# Editing a minibinder against an SgcJ/EcaC family oxidoreductase

The surface this binder covers runs along the target's first helix, where charged and polar side chains alternate with small alanines and a serine, and continues onto neighbouring loops bearing a leucine and several acidic residues. The target is an SgcJ/EcaC family oxidoreductase from Alteromonadales, and the binder is a two-helix design of 71 residues.

Target sequence: MSQQEVQAKLERWASAFADLTTANICALYDDNASLWGTVSSRKRDSPELIKDYFSQIFTFEDRQVQINSSDIRIFGNVAICNGLYTLHWNKDGKTLTTSARFSIVYRKQNRGWLIVEHHSSAVPTEL

Starting binder: SEEEAEEIVDAFVDFLEEALESIKANYKELKARGGGNPKLAAQFMRAVGAKLSYALRLYNEYSAKLEELAQ

In silico complex, binder last:
Amino acid sequence: MSQQEVQAKLERWASAFADLTTANICALYDDNASLWGTVSSRKRDSPELIKDYFSQIFTFEDRQVQINSSDIRIFGNVAICNGLYTLHWNKDGKTLTTSARFSIVYRKQNRGWLIVEHHSSAVPTEL
Amino acid sequence: SEEEAEEIVDAFVDFLEEALESIKANYKELKARGGGNPKLAAQFMRAVGAKLSYALRLYNEYSAKLEELAQ
């Protein structure tokens, strides 16, 4: 069941990405979480910084994320989810698509699994 | 097992409750920013649609598991 619970939390993150408000997506992060977002060079390691990151992202319209793959490993009350997702968004009529690699670390607490670390980086085009 | 079946049903109900709370938060935001604005209303409906799509996937998966357990 831990696999299914963590998968459901990943999908909650994906659905919240399309929300009007940042409240739901921010609520998925632990108070001590850190985030390296796909489109920011700055580490977001406080609730205020994580909210700021998503506030900037939520200025884009028609946001959607497609989970292309995920792999979940459970280590007691900690889970590591790695995969690929495709970020879709629109700004000023321009449609943008970003393929990214993600690693999300979850920790199970009183209220279930919360994100304690999230790293998202664009898939490189050249090496 | 009976315990496994109960856990599946509980997890699905929990997911639905969380999805509903998310929709309510988006609805409150829509009303605060102008509930009659067609662009915001369309965005709200797309957010609902995303949640329904995920719920349908979970329903299909969990229903299949329960059917296996019922055999």

All structures and binding effects here are computed; none is measured. Each candidate is made from, and compared with, the current lead, initially the starting binder. Residues belong to the binder unless marked as the target's.

## Lys51Pro+Tyr54Ser+Leu56Ile

Problem: With Lys51Pro+Tyr54Ser+Leu56Ile, would you expect a stronger or weaker binder?

Solution: Stronger, by prediction. On helix 2, Pro51 gives up lysine's salt bridge to target Asp19 and rests against target Ser15. Tyr54 covers target Glu11, Ala14 and Ser15, whereas the smaller Ser54 hydrogen-bonds to that glutamate. Position 56 makes no lasting contact either way.

The binder shifts, bringing Ile8 against target Gln4 and Phe15 against target Ala8 and Glu11, perhaps because removing bulk lets it settle differently. All three edits carry forward.

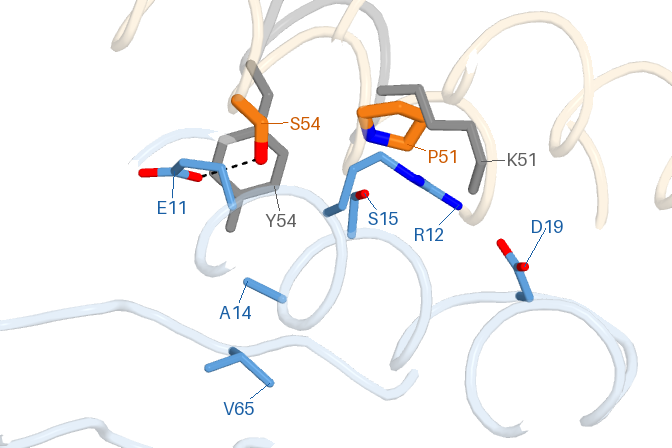
Tyr54Ser and Lys51Pro near target Glu11, Ser15 and Asp19, with old side chains gray, new ones orange and target residues blue. Here and below, any dashes link polar atoms that lie close in one sampled model; the text follows the consensus of the predictions, so the two can differ.

## Asn26Tyr+Arg33Lys+Ser54Arg

Problem: How does Asn26Tyr+Arg33Lys+Ser54Arg change affinity?

Solution: It sharply lowers predicted affinity, leaving no reliable pose. In the current lead, Asn26 hydrogen-bonds to target Asp19, both Asn26 and Arg33 bond to the backbone of target Leu20, and Ser54 bonds to target Glu11. Bulkier residues at 26 and 54 may disrupt these close polar contacts.

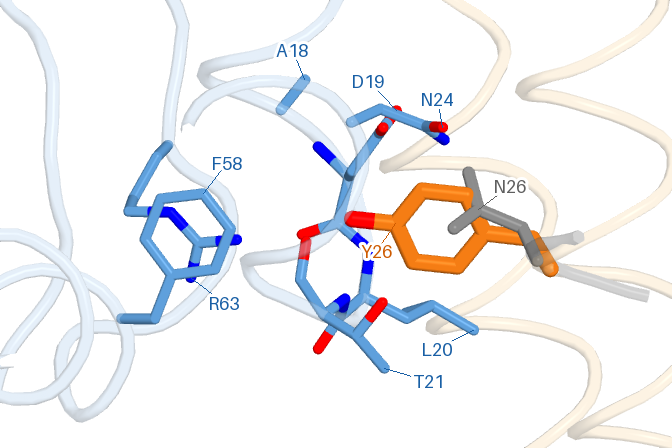
Asn26Tyr, laid onto the current lead's pose, near target Asp19, Leu20 and Thr21.

## Phe15Tyr+Glu18Asp+Ala64Gln

Problem: Is this binder improved by Phe15Tyr+Glu18Asp+Ala64Gln?

Solution: It appears not; predicted binding worsens. Tyr15 keeps phenylalanine's contacts, and position 64 stays off the interface. The shorter Asp18 retains the salt bridge to target Lys9 but loses the one to target Arg12. That loss, or the cost of burying tyrosine's hydroxyl, could contribute.

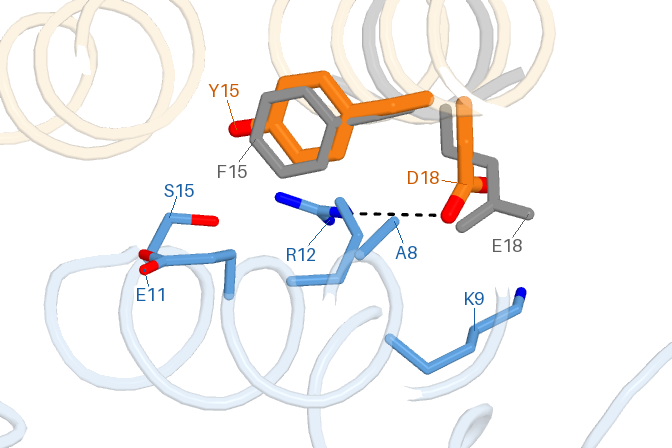
Phe15Tyr and Glu18Asp beside target Ala8, Lys9, Glu11 and Arg12.

## Glu7Asn+Ala50Leu+Arg57Gly

Problem: How does Glu7Asn+Ala50Leu+Arg57Gly fare compared with the current lead?

Solution: It fares far worse in the model, which cannot place it confidently. Beforehand, Glu7 meets target Met1, Ala50 lies against target Ser15, and Arg57 pairs with target Glu11. Leucine may crowd the surface, while glycine removes a salt bridge and could loosen helix 2.

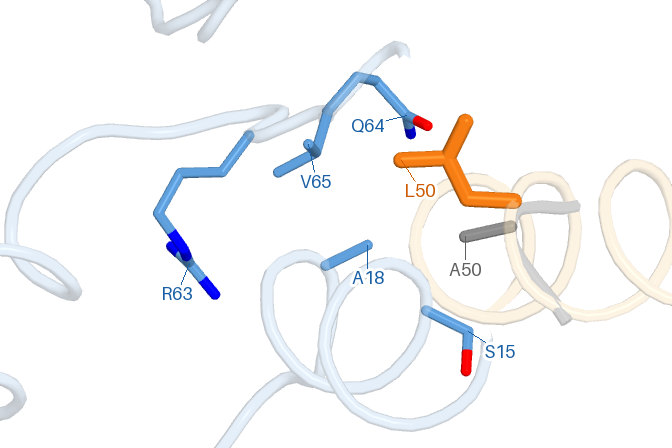
Ala50Leu, laid onto the current lead's pose, near target Ser15, Ala18 and Gln64.

## Ala11Ile+Phe15Leu+Gln43Lys

Problem: Before Ala11Ile+Phe15Leu+Gln43Lys goes on an order sheet, does it hurt binding?

Solution: Yes, predicted binding suffers badly. The Phe15 ring spans target Ala8, Glu11 and Arg12, a patch that leucine only grazes. Ile11 loses alanine's contact with target Gln4, position 43 remains marginal, and the binder shifts. Poorer seating of helix 1 is a plausible cause.

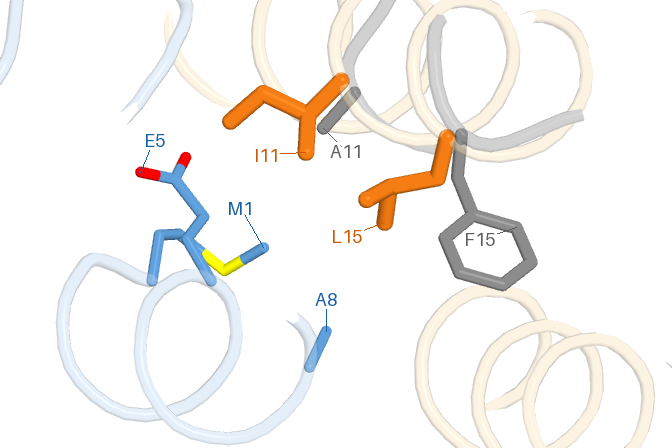
Phe15Leu and Ala11Ile near target Met1, Glu5 and Ala8, with the old binder laid onto the new pose.

## Glu18Met+Arg46Glu

Problem: Would Glu18Met+Arg46Glu give a stronger or weaker binder?

Solution: Much weaker, by prediction, with no dependable pose. Methionine cannot form Glu18's salt bridges to target Lys9 and Arg12. Arg46 pairs with target Asp62, so reversing its charge probably turns attraction into repulsion.

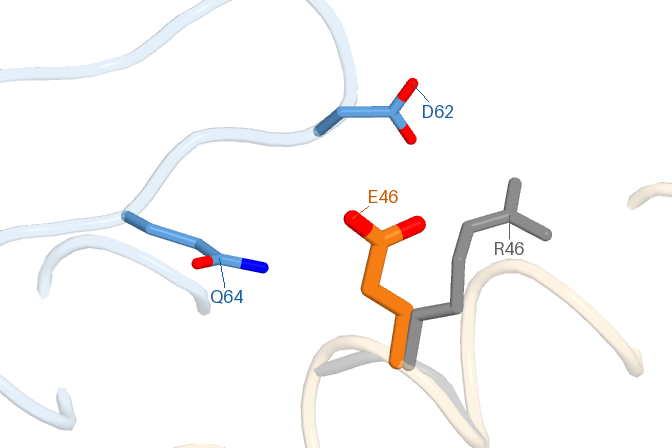
Arg46Glu beside target Asp62 and Gln64.

## Ala11Gly+Glu29Arg+Leu58Met

Problem: What does Ala11Gly+Glu29Arg+Leu58Met do to affinity?

Solution: It lowers computed affinity. Gly11 loses alanine's packing against target Gln4 and Glu5, and Met58 loses leucine's contact with target Gln7. Position 29 still touches target Thr21. Ile8 and Phe15 also shed contacts, suggesting a looser fit along the target helix.

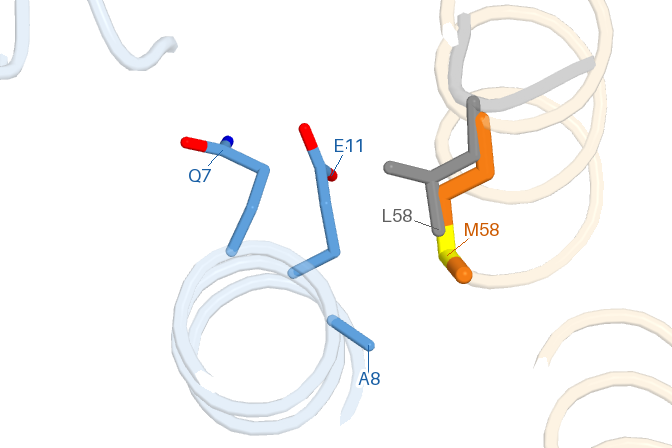
Leu58Met beside target Gln7, Ala8 and Glu11.

## Ala19Lys+Arg33Met+Ala47Leu

Problem: Does Ala19Lys+Arg33Met+Ala47Leu improve the binder?

Solution: It appears not; modelled binding worsens greatly, and no trustworthy pose emerges. Ala19 sits near target Arg12, which could repel a lysine. Methionine cannot replace Arg33's hydrogen bond to the backbone of target Leu20, and leucine may not fit where Ala47 skims target Ala18 and Leu20.

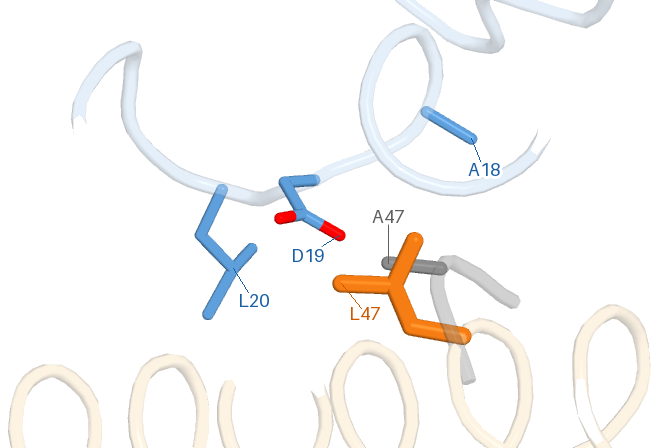
Ala47Leu near target Ala18, Asp19 and Leu20.

## Pro51Tyr+Glu61Met

Problem: How does Pro51Tyr+Glu61Met fare against the current lead?

Solution: It is predicted to fare far better. Tyr51 keeps proline's contact with target Ser15 and also reaches target Asp19, packing against it and forming a hydrogen bond. A ring tipped with a hydroxyl seems well suited to this polar patch.

Met61 replaces a hydrogen bond to target Gln7 with packing. Elsewhere, Lys39 pairs with target Glu61, and Ala50 gains a backbone hydrogen bond to target Ser15. Both edits carry forward and share the credit.

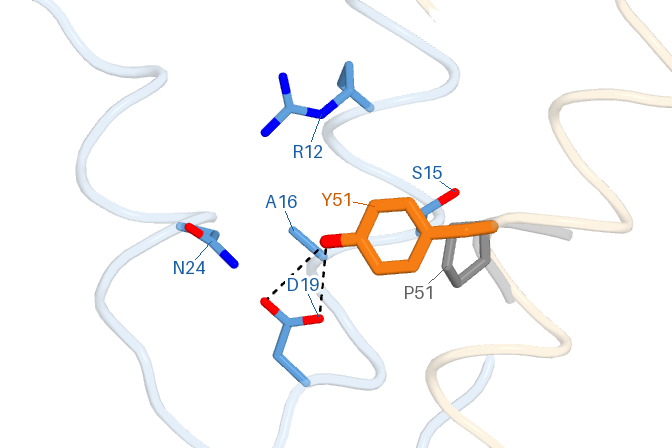
Pro51Tyr near target Ser15, Ala16 and Asp19.

## Phe15Asp+Asn26Pro

Problem: Before ordering Phe15Asp+Asn26Pro, should we expect any harm to binding?

Solution: Yes, computed binding suffers severely, and the pose becomes uncertain. Aspartate replaces the Phe15 ring with a negative charge near target Glu11. Proline removes Asn26's hydrogen bonds to target Asp19 and Leu20, and may distort helix 1.

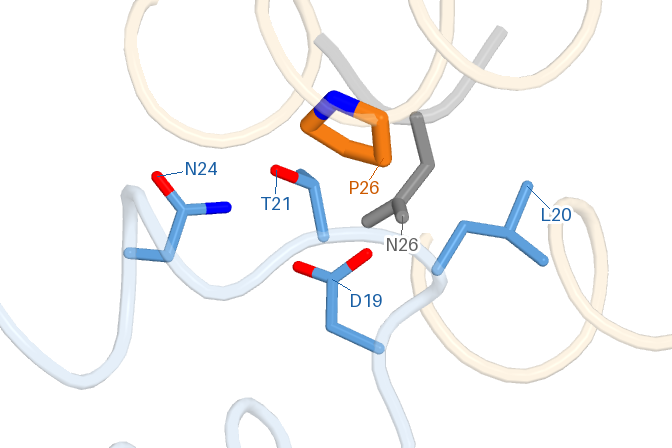
Asn26Pro near target Asp19, Leu20, Thr21 and Asn24.

## Glu29Gly+Gln43Glu+Ala50Arg

Problem: Would you call Glu29Gly+Gln43Glu+Ala50Arg a stronger or weaker binder?

Solution: Much weaker, as modelled. Gly29 abandons glutamate's packing against target Leu20 and Thr21, while position 43 still touches that leucine. Arg50 keeps alanine's contacts and adds target Ala18 and Gln64. Lost packing, glycine's flexibility or extra negative charge near the acidic loops may outweigh those additions.

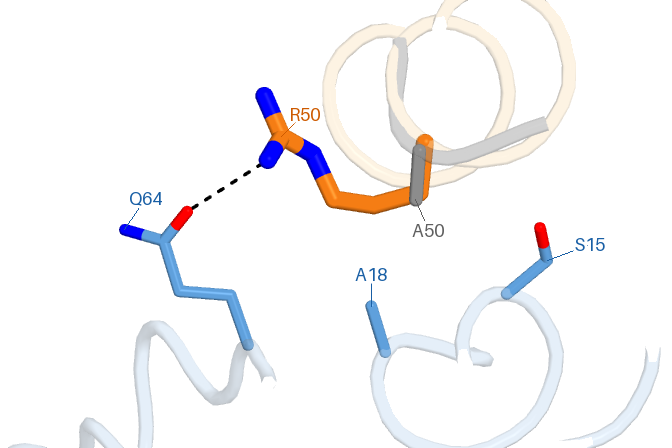
Ala50Arg beside target Ser15, Ala18 and Gln64.

## Glu7Lys+Ser54Glu

Problem: How does Glu7Lys+Ser54Glu affect affinity?

Solution: It leaves predicted affinity about unchanged. Position 7 largely withdraws from target Met1. Glu54 loses serine's hydrogen bonds to target Glu11, keeps one to target Ser15, and gains a salt bridge to target Arg12. Gains and losses may cancel, and the current lead stays.

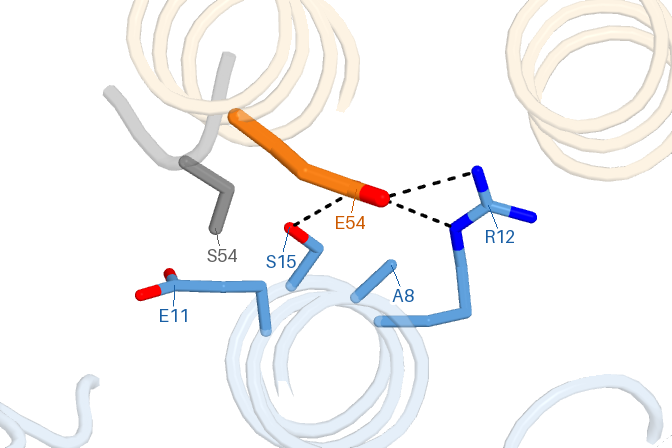
Ser54Glu near target Glu11, Arg12 and Ser15.

## Ala25Glu+Tyr62Phe

Problem: Is the binder improved by Ala25Glu+Tyr62Phe?

Solution: It appears so; predicted binding strengthens. Ala25 hardly reaches target Asn24, whereas the longer Glu25 lies against target Ala23 and Asn24. Phe62 still rests on target Gln4, without tyrosine's hydrogen bond to its backbone. Ala11 and Ser22 gain contacts too, so broader coverage may explain the improvement. Both edits carry forward.

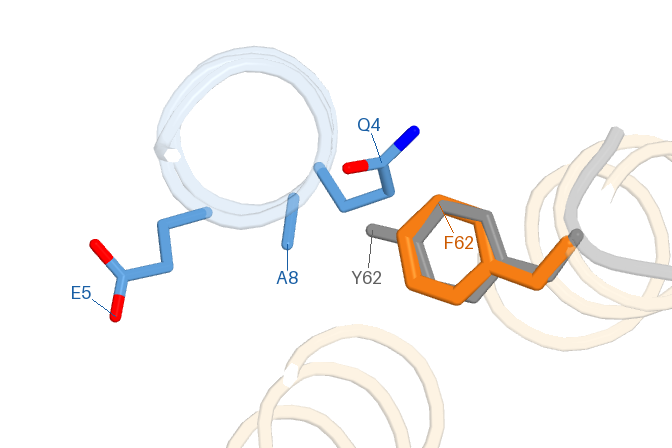
Tyr62Phe beside target Gln4, Glu5 and Ala8.

## Ala50Ser+Tyr51Pro+Phe62Tyr

Problem: How does Ala50Ser+Tyr51Pro+Phe62Tyr compare with the current lead?

Solution: It fares far worse in the prediction. Pro51 loses tyrosine's contacts with target Asp19, and positions 50 and 54 lose their hydrogen bonds to target Ser15. Tyr62 regains its bond to the backbone of target Gln4, which apparently cannot offset the weakened centre.

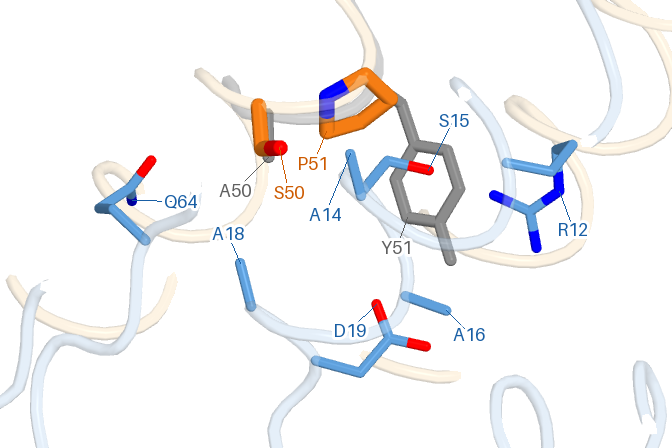
Tyr51Pro and Ala50Ser near target Ser15, Ala18 and Asp19.

## Ala11Gln+Ser54Thr+Lys65Glu

Problem: Before Ala11Gln+Ser54Thr+Lys65Glu is ordered, does it hurt binding?

Solution: Yes, modelled binding suffers greatly. Gln11 loses alanine's contact with target Gln4, although Glu65 now hydrogen-bonds there. Thr54 loses serine's hydrogen bonds to target Glu11, and Phe15 lifts off target Ala8 and Glu11. Extra bulk at 11 or branching at 54 may prop the helices away.

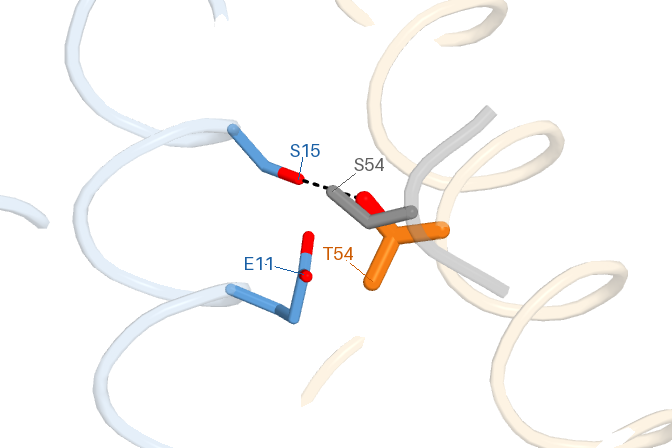
Ser54Thr beside target Glu11 and Ser15.

## Glu18Gln+Ala47Gly+Tyr51Val

Problem: With Glu18Gln+Ala47Gly+Tyr51Val, is the binder stronger or weaker?

Solution: Weaker, by prediction. Gln18 trades its salt bridges for a hydrogen bond to target Lys9, and position 47 remains peripheral. Val51 only brushes target Ser15 and misses target Asp19, again suggesting that tyrosine's reach matters.

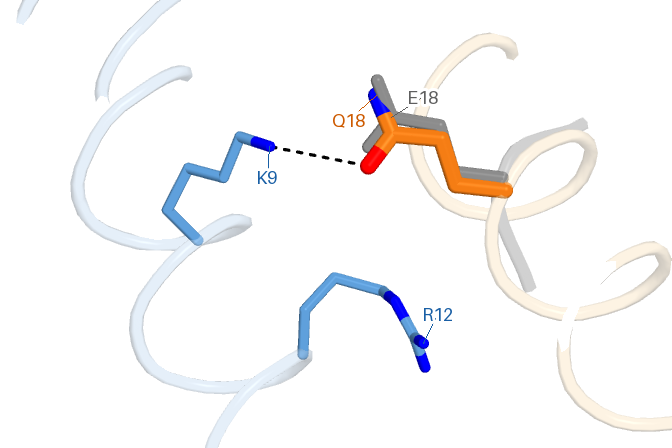
Glu18Gln beside target Lys9 and Arg12.

## Glu18Arg+Glu29Lys+Leu58Met

Problem: How does Glu18Arg+Glu29Lys+Leu58Met change affinity?

Solution: It lowers expected affinity. Arg18 still touches target Arg12, but like charges replace the salt bridges. Lys29 loses contact with target Leu20, and Met58 again loses target Gln7. Repulsion and thinner packing could both contribute.

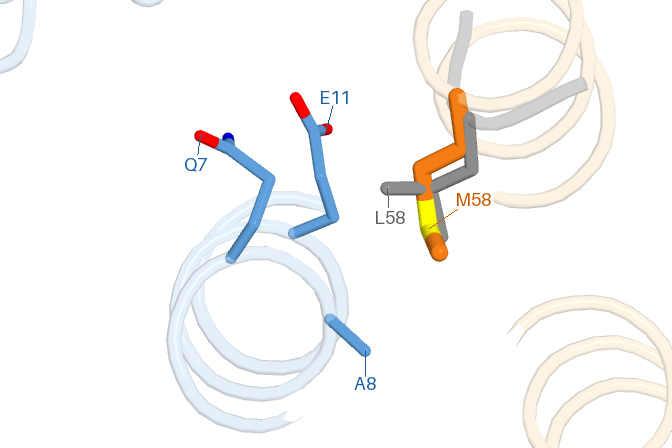
Leu58Met near target Gln7, Ala8 and Glu11.

## Gln43Phe+Leu58Tyr

Problem: Does Gln43Phe+Leu58Tyr improve this binder?

Solution: It appears not; computed binding is far worse. Phe43 keeps contact with target Leu20 and adds target Asp19. Leu58 spans target Gln7, Ala8 and Glu11, but tyrosine retains only the alanine. Ile8 and Ala11 also lose their packing, as though the larger ring wedges this end open.

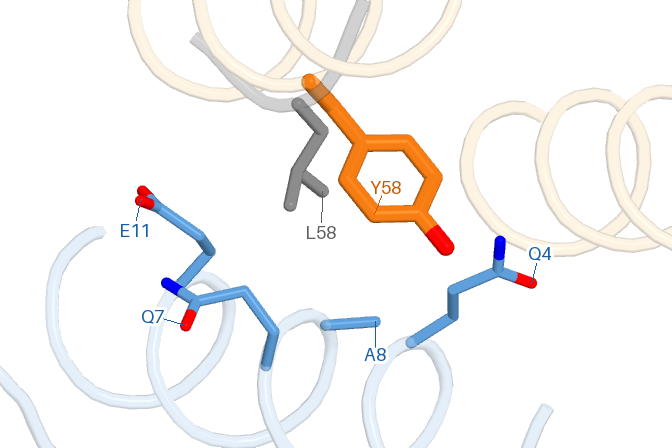
Leu58Tyr near target Gln4, Gln7, Ala8 and Glu11.

## Ile8His+Glu18Phe

Problem: Briefly, how does Ile8His+Glu18Phe fare against the current lead?

Solution: It is predicted to fare about equally. His8 preserves isoleucine's contact with target Gln4. Phe18 loses the salt bridges yet still lies against target Arg12, where an aromatic ring may compensate by interacting with the positive charge. Neither edit is kept.

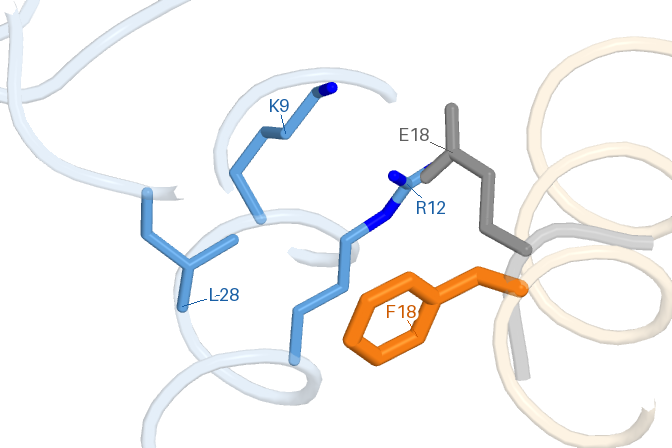
Glu18Phe beside target Lys9, Arg12 and Leu28.

## The resulting design

The best design is the Ala25Glu+Tyr62Phe candidate, predicted to bind far better than the starting binder. Altogether it carries Ala25Glu+Lys51Tyr+Tyr54Ser+Leu56Ile+Glu61Met+Tyr62Phe.

Final sequence: SEEEAEEIVDAFVDFLEEALESIKENYKELKARGGGNPKLAAQFMRAVGAYLSSAIRLYNMFSAKLEELAQ

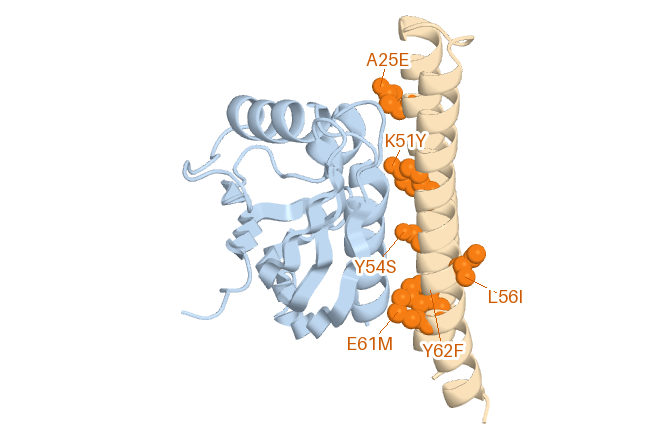
The final complex, with the target pale blue, the binder pale orange and side chains that differ from the start as orange spheres.

## What this target wants

Every candidate combines edits, so preferences at single positions are inferences. At the centre, the predictions favor an aromatic hydrogen-bond donor, Tyr51, across target Ser15 and Asp19, and the Phe15 ring over target Ala8, Glu11 and Arg12. Small Ala50 and Ser54 fit alongside, although glutamate at 54 appears tolerable.

Near the start of the target helix, they favor close nonpolar packing from Ala11, Leu58, Met61 and Phe62. At the other end, they favor hydrogen bonds from Asn26 and Arg33 to the target's Asp19–Leu20 loop, with the longer side chains of Glu25 and Glu29 packing nearby. Charges are complementary: Lys39, Arg46 and Arg57 meet target Glu61, Asp62 and Glu11, respectively. Glu18 faces target Lys9 and Arg12, though phenylalanine may serve there too.

The predictions disfavor candidates that enlarge Ala11 or Ala50, replace Phe15 or Leu58, shorten Tyr51, put glycine into the helices, or reverse the charge at 18 or 46. They favor new contacts that leave both binder helices seated against the target.